Student: The target is UPF0102 protein ENQ61_04885, from Chloroflexota: MANTKSTKHTPNKHHTGQRGETAAAAYLQANGYTIVGMNWRCKVGEIDIIARAADGLYVFVEVRTRESIDTAFESVTPHKREKMIRAAYAYADIHPDADENWRIDVIAVVLTLDQPIIQHVQDALDW

The starting nanobody, numbered sequentially along its chain, is: EVQLVESGGGLVQPGGSLRLSCAASGRTSGIEAMGWFRQAPGQEREFVALILWELGFTDYSDSAKGRFTISRDNAKNTVYLQMNSLKPEDTGVYFCAAKVNDGKVKTYWGQGTQVTVSS

Co-folded model of the target and the binder:
């Protein structure tokens, strides 16, 4: 089904989210992390970015992205912590070196016309 | 070490409003996020709301969405929870939490403030 079904313009969250994930991955790489995978999915959930810290710890990252002009949307975020925890266990079940050797982080991204603004919150699971 | 002091709890009628405050003091330079949790008698402590400190991203539990608003004043190291349209099931002790990174990440908890929604 290779055709031109794509819409001419789709100002939607898929493009914003993809740009945010790209920025988060670049941030992680610049800070010594190795990217293992992106948009990993299983039956019970999904993980936006899978990275490894320099010490070998797996870091499962939830990326939250906002455009800089839109502070009015501050109260709307998808809450997927439970799904991400389930996905983390699913990943560790099939990757033994991640078993009991992981944490969950959040990376917030504000897209700008120049450089994205990043806030990295480590070890967000206990919330 | 970080100390968290909640205030603003009290007794209010169903449909009423309360504004909670939580001031952080001590070694606060590494605060990455602050939030609110609540606990009713005989239940587990449950998440209510959080705000990422630098960029102001927020998240809410399903029960809080549309009724509660978290905000912060970075200069005062203070987080607020505006609670509107309160219901009896909102009754509980509300705890402030701060996630602080000063080389290692640690969560600090306040003592809690009682919120009671009853006629």
């Amino acid at each position: 089904m290779a055709n031109t079904k794509s819409t001419k313009h789709t100002p939607n969250k898929h493009h914003t989210g993809q740009r945010g994930e790209t920025a988060a991955a670049a941030y992680l790489q610049a800070n010594g992390y190795t990217i293992v995978g992106m948009n990993w999915r299983c039956k019970v959930g999904e993980i936006d970015i899978i990275a490894r810290a320099a010490d070998g710890l797996y870091v499962f990252v939830e990326v939250r992205t906002r455009e800089s002009i839109d502070t009015a949307f501050e109260s709307v975020t998808p809450h997927k912590r439970e799904k991400m925890i389930r996905a983390a266990y699913a990943y560790a079940d099939i990757h033994p070196d991640a078993d009991e050797n992981w944490r969950i982080d959040v990376i917030a991204v504000v897209l700008t016309l120049d450089q994205p603004i990043i806030q990295h919150v480590q070890d967000a699971l206990d919330w | 070490e970080v100390q968290l002091v909640e205030s603003g709890g009290g007794l209010v009628q169903p449909g009423g409003s309360l504004r909670l405050s939580c001031a952080a003091s001590g070694r606060t330079s590494g605060i990455e996020a602050m939030g609110w949790f609540r606990q009713a008698p005989g239940q587990e402590r449950e998440f209510v709301a959080l705000i990422l400190w630098e960029l102001g991203f927020t998240d809410y539990s399903d029960s809080a969405k549309g009724r509660f608003t978290i905000s912060r004043d970075n200069a005062k190291n203070t987080v607020y929870l505006q609670m509107n349209s309160l219901k009896p099931e909102d009754t509980g002790v509300y705890f402030c939490a701060a996630k602080v990174n000063d080389g290692k990440v640690k969560t600090y908890w306040g003592q809690g403030t009682q919120v009671t929604v009853s006629s």

Tutor: All structures and outcomes here are computed, with each effect judged by comparing predicted interfaces rather than by measurement.

Student: What does Ala33Pro + Phe57Leu do to the nanobody?

Tutor: It scores below the starting design, which we keep. In CDR2, Phe57 lies against the target's Arg64, Thr65, Arg66, Ala108 and Val110. Leucine meets the target's Ile69 and Phe73 instead, and the pose shifts. Pro33 in CDR1 keeps alanine's contact with target Trp127 and adds Val121, but the binder's Thr107 loses its hold on that tryptophan.

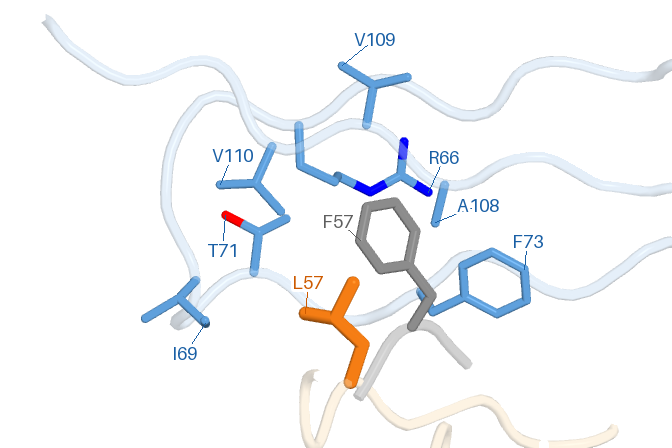
Phe57Leu near target Arg66, Ile69, Phe73 and Val110, with the old side chain gray, the new one orange and target residues blue. Only one of the repeated predictions is pictured each time, with dashes for its possible hydrogen bonds; the text counts only contacts that most of the models share.

Student: How about Glu54Asp, in CDR2?

Tutor: It scores above the start and becomes the best design so far. Both acids rest against target Gln119 and form a backbone hydrogen bond with it, while the binder's Val105 now reaches target Gln122 and Asp123. The shorter side chain may let the loops settle better, though its own contacts reveal no advantage.

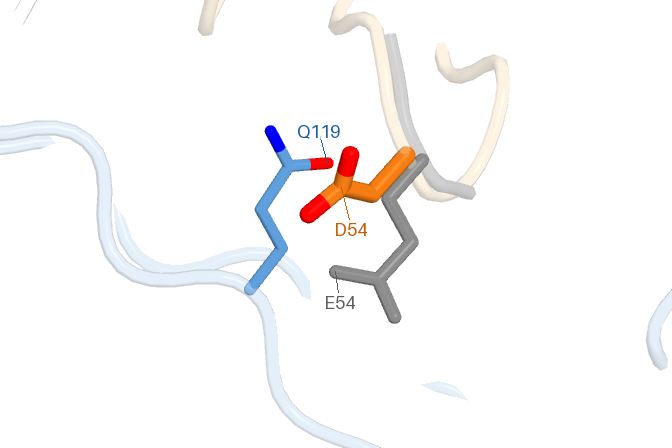
Glu54Asp beside target Gln119.

Student: Building on that, what about Asp54Leu + Phe57Tyr?

Tutor: By the model, it is far less likely to bind, and no reliable pose emerges. Leucine removes the charge beside target Gln119, and tyrosine adds a hydroxyl to a ring lying near target Ala108 and Val110. Either could be responsible.

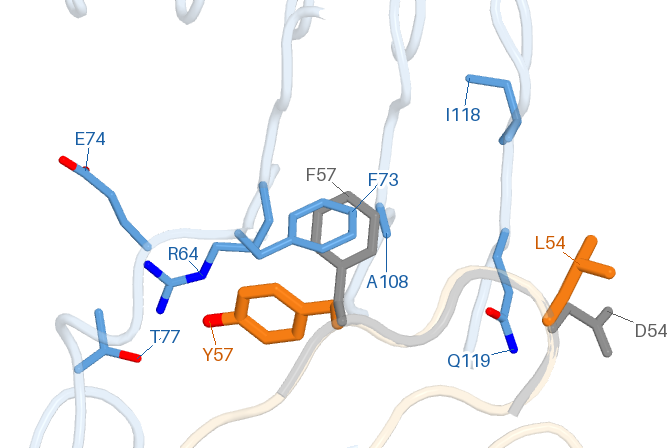
Asp54Leu + Phe57Tyr, with target Arg64, Phe73, Ala108 and Gln119.

Student: And Phe57Leu + Ala98Asp?

Tutor: That scores far below the best design so far. Leu57 again leaves phenylalanine's patch for target Ile69 and Phe73, and the binder's Asp59 loses its salt bridge to target Arg64. CDR3 position 98 only grazes target Trp127 with either residue, so the new charge gains no evident partner.

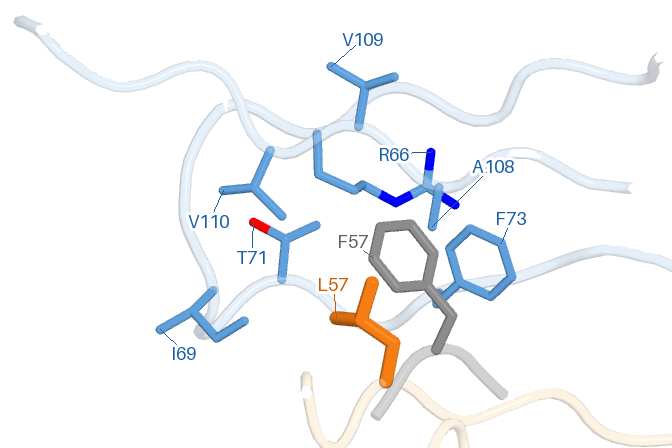
Phe57Leu among target Arg66, Ile69, Phe73 and Val110.

Student: What happens with Leu52Phe + Asp54His, both in CDR2?

Tutor: The pair scores below the best design so far. Phe52 presses against target Val106, Ala108, Gln119 and Val121, which leucine only brushes, and His54 preserves the contacts with Gln119. However, the binder's Thr107 stops packing against target Trp127. Filling space in one place may disturb the fit in another.

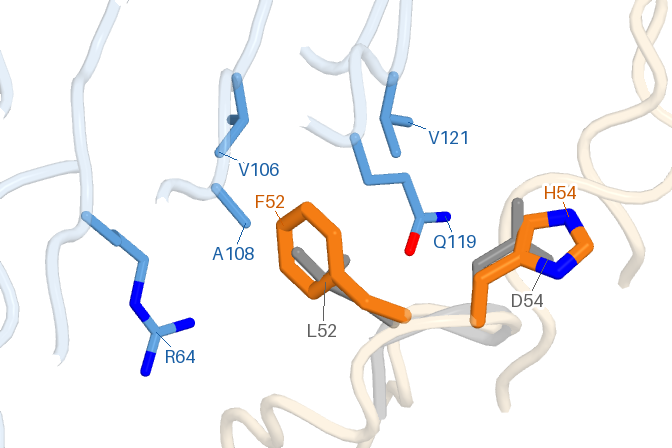
Leu52Phe + Asp54His near target Val106, Ala108, Gln119 and Val121.

Student: How does Asp54Gly + Asn101Leu fare?

Tutor: The model finds it less likely to bind. Gly54 loses the hydrogen bond and packing with target Gln119, perhaps because glycine loosens the loop. In CDR3, Asn101 skims target Gln122, whereas leucine finds no lasting partner. The binder's Leu50 also loses its packing with target Trp127, and Thr107 its hydrogen bond there.

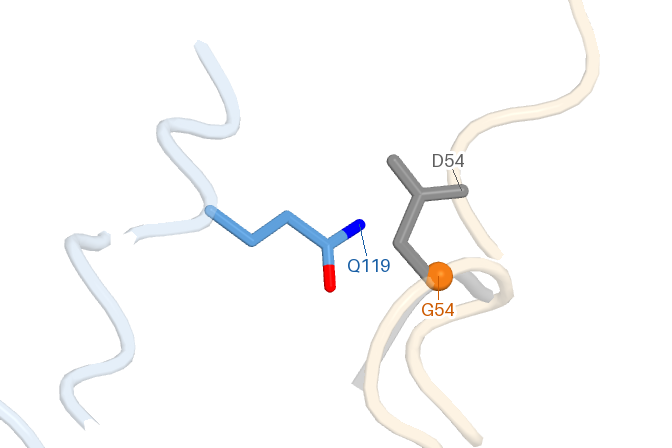
Asp54Gly beside target Gln119.

Student: What about Phe57Ile + Thr107Ser?

Tutor: It falls far below the best design so far. Ile57 trades the ring's broad contact for target Phe73 alone. In CDR3, Thr107 hydrogen-bonds to target Asp126 and Trp127, but serine here merely brushes Asp126. Both regions lose contact, so the blame cannot be divided.

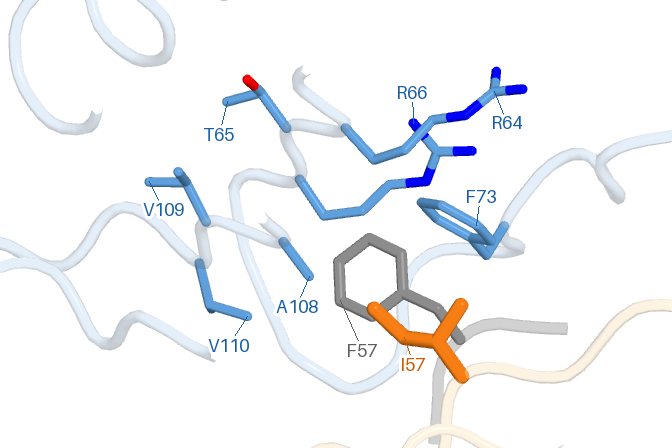
Phe57Ile with target Arg64, Arg66, Phe73 and Val110.

Student: And Phe57Asp + Asp59Glu in CDR2?

Tutor: This design scores below the best so far. Asp57 forms a salt bridge with target Arg66, and Glu59 keeps the one to Arg64 while adding Arg81. But the ring's packing is gone, and the binder's Leu55 leaves target Ile117 and Ile118. Charge pairing apparently fails to make up for the lost nonpolar contact.

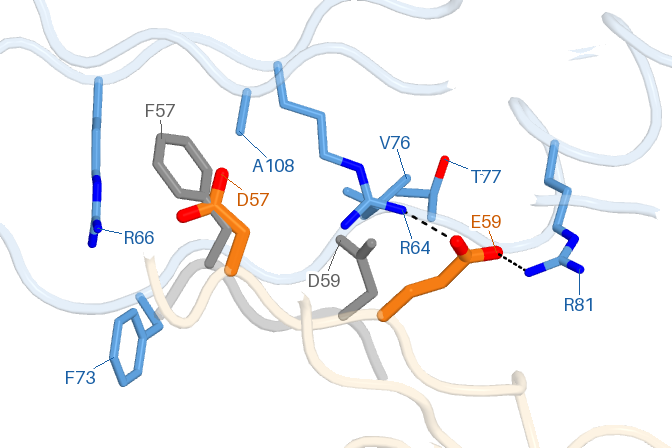
Phe57Asp + Asp59Glu near target Arg64, Arg66, Val76 and Arg81.

Student: What does Leu55Tyr + Asp59Glu give?

Tutor: A design far less likely to bind, by the model. Leu55, in CDR2, nestles against the target's strands at Ala108, Ile117, Ile118 and Gln119, with backbone hydrogen bonds to Arg66 and Gln119. Tyrosine retains only Ile117 and Gln119, and the binder's Phe57 slips off target Arg64 and Thr65. Glu59 still pairs with Arg64, so tyrosine's bulk is the likelier problem.

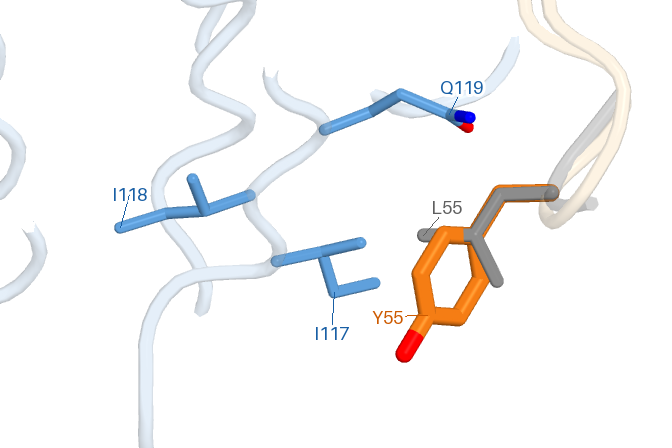
Leu55Tyr with target Ile117, Ile118 and Gln119, the old binder laid onto the new pose.

Student: How about Gly56Leu + Thr58Gln?

Tutor: It scores far below the best design so far, with no dependable pose. Both original CDR2 residues touch the target only lightly, Gly56 at Arg66 and Thr58 around Arg64 and Glu74. Lost contacts therefore explain little. Glycine may allow a turn that positions the neighbouring Leu55 and Phe57, but its effect is not isolated.

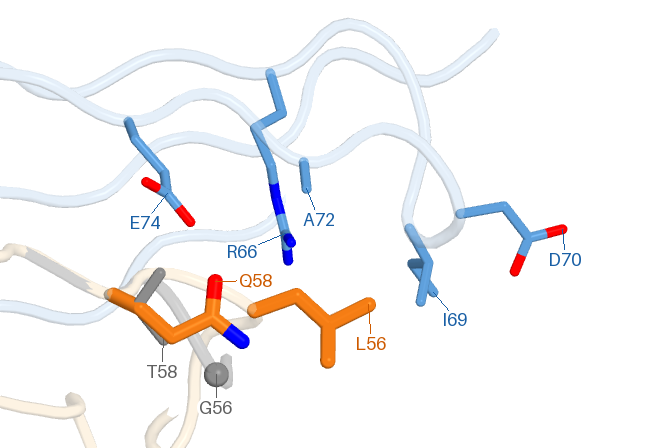
Gly56Leu + Thr58Gln laid onto the earlier pose, near target Arg66, Ile69 and Glu74.

Student: And Leu55Arg on its own?

Tutor: The model rates it far less likely to bind and cannot place it confidently. This time the cause is a single replacement. Arginine brings a long, charged side chain to the nonpolar surface around target Ala108 and Ile117. Taken with tyrosine, this suggests the site prefers a compact hydrophobic residue.

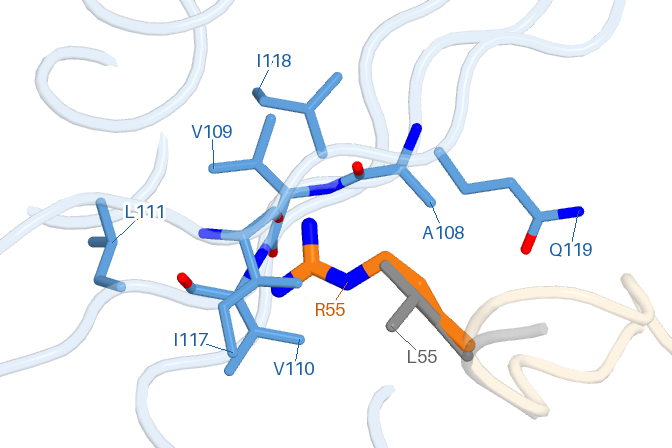
Leu55Arg laid onto the earlier pose, near target Ala108, Val110, Ile117 and Gln119.

Student: What about Phe57Glu + Ala97Val?

Tutor: That scores far below the best design so far. Glu57 makes a salt bridge with target Arg64 and touches Phe73, but gives up Ala108 and Val110, while the binder's Leu55 loses target Ile117 and Ile118. Val97 in CDR3 contacts target Trp127 just as alanine does, which points suspicion toward the missing ring.

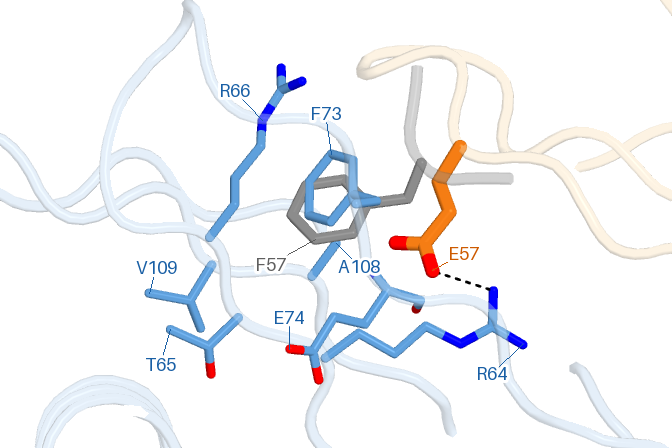
Phe57Glu with target Arg64, Arg66, Phe73 and Ala108.

Student: How does Leu50Tyr + Thr107Ser do?

Tutor: It scores above the best design so far and takes its place. Tyr50 in CDR2 and Ser107 both pack against target Trp127, as their predecessors do, and the binder's framework Trp109 joins them. The binder's Lys99 gains contact with target Ala124 and a hydrogen bond to the Asp126 backbone. Closer enclosure of the tryptophan may outweigh losing Thr107's hydrogen bonds and the salt bridges to target Arg64 and Asp126. Neither replacement can claim the credit alone.

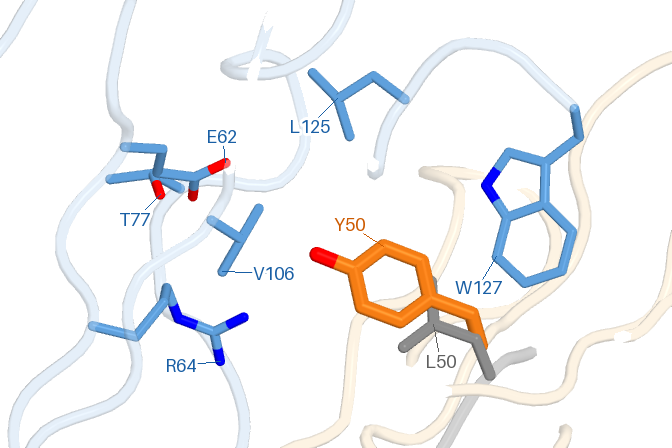
Leu50Tyr near target Arg64, Val106, Leu125 and Trp127.

Student: From there, what does Gly30Ser + Lys104Asp do?

Tutor: By the model it is more likely to bind, so it is now the best design so far. Neither position 30 in CDR1 nor 104 in CDR3 touches the target consistently, before or after. The contacts leave this gain unexplained, and an effect on loop shape or overall charge is only a guess.

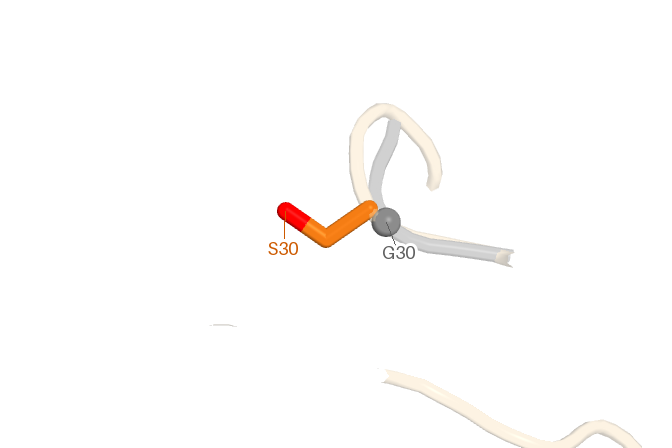
Gly30Ser, with no target residue close enough to be drawn.

Student: And Ala98Gly + Asn101Tyr, both in CDR3?

Tutor: The result scores far below the best design so far. Position 98 still only grazes target Trp127, and Tyr101 loses asparagine's faint touch on target Gln122. Such small contact changes hardly explain the drop. These residues may instead help maintain the shape of CDR3.

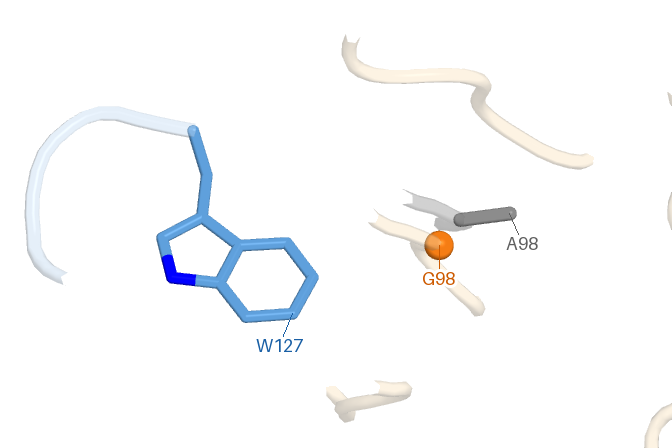
Ala98Gly beside target Trp127.

Student: What about Ala33Ser + Ser107Asn?

Tutor: It is less likely to bind, according to the model. Asn107 keeps contact with target Trp127 and adds a hydrogen bond to the Asp126 backbone. Yet Ser33 only brushes the tryptophan that alanine packs against, and the binder's Tyr50 loses it too. The extra bond seems not to repay the looser enclosure.

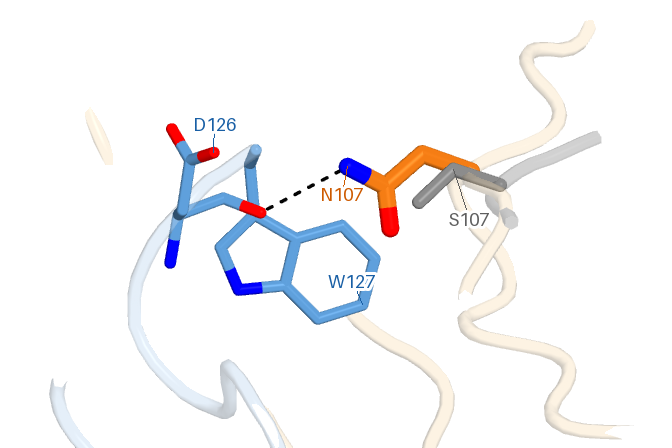
Ser107Asn beside target Asp126 and Trp127.

Student: And Phe57Tyr + Lys99Ile?

Tutor: It scores far below the best design so far and has no trustworthy pose. Lys99 in CDR3 hydrogen-bonds to the backbone of target Asp123 and Asp126, and lies against Asp123, Ala124 and Trp127. Isoleucine lacks its reach and amino group. But Tyr57 also appears in an earlier design that cannot be placed, so either could be at fault.

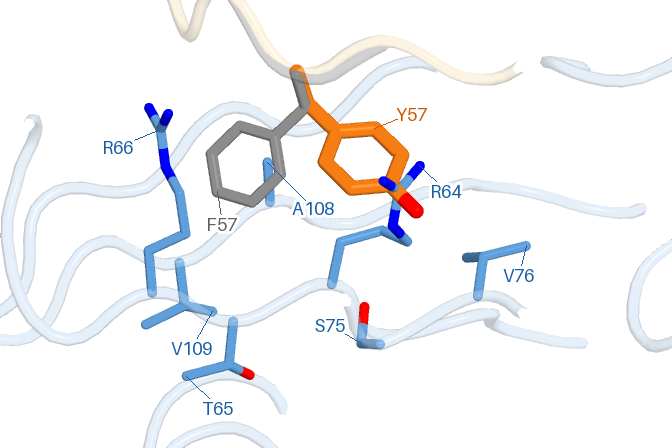
Phe57Tyr laid onto the earlier pose, near target Arg64, Thr65, Arg66 and Ala108.

Student: Which design comes out best overall?

Tutor: The one carrying Gly30Ser + Leu50Tyr + Glu54Asp + Lys104Asp + Thr107Ser. It scores far above the start and has a confidently predicted interface: EVQLVESGGGLVQPGGSLRLSCAASGRTSSIEAMGWFRQAPGQEREFVAYILWDLGFTDYSDSAKGRFTISRDNAKNTVYLQMNSLKPEDTGVYFCAAKVNDGDVKSYWGQGTQVTVSS

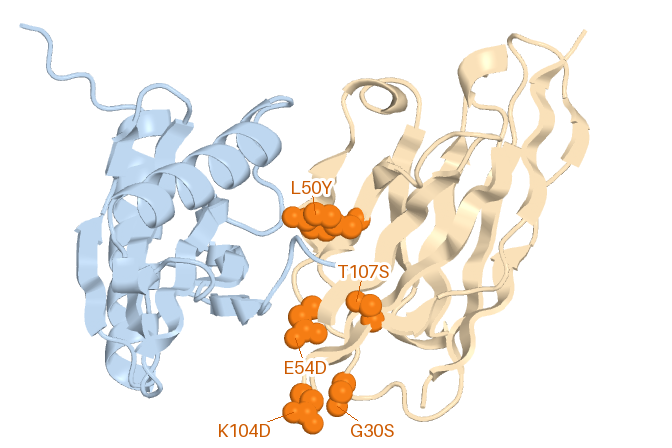
The final complex, with the target pale blue, the binder pale orange and side chains that differ from the start as orange spheres.

Student: So what does this target want from a binder?

Tutor: The predictions favor a hold on two regions. On the target's strands, they favor a compact hydrophobic leucine at binder position 55, against target Ala108, Val110 and Ile117. Beside it belongs phenylalanine at 57, spanning target Arg64 to Arg66, Ala108 and Val110. Every design replacing that ring scores lower, although each carries another replacement too. The binder's Glu32, Asp54 and Leu55 form backbone hydrogen bonds with target Gln119, and aspartate is preferred to glutamate at 54.

Around target Trp127, they favor close enclosure by the binder's small Ala33, Ala97 and Ser107 and aromatic Phe37, Tyr50 and Trp109, with the long Lys99 reaching the nearby target backbone.

They argue against arginine or tyrosine at binder position 55, and against trading packing for salt bridges or extra hydrogen bonds. They also suggest caution with the binder's Gly56, Thr58, Ala98 and Asn101, where paired replacements are costly despite little direct contact.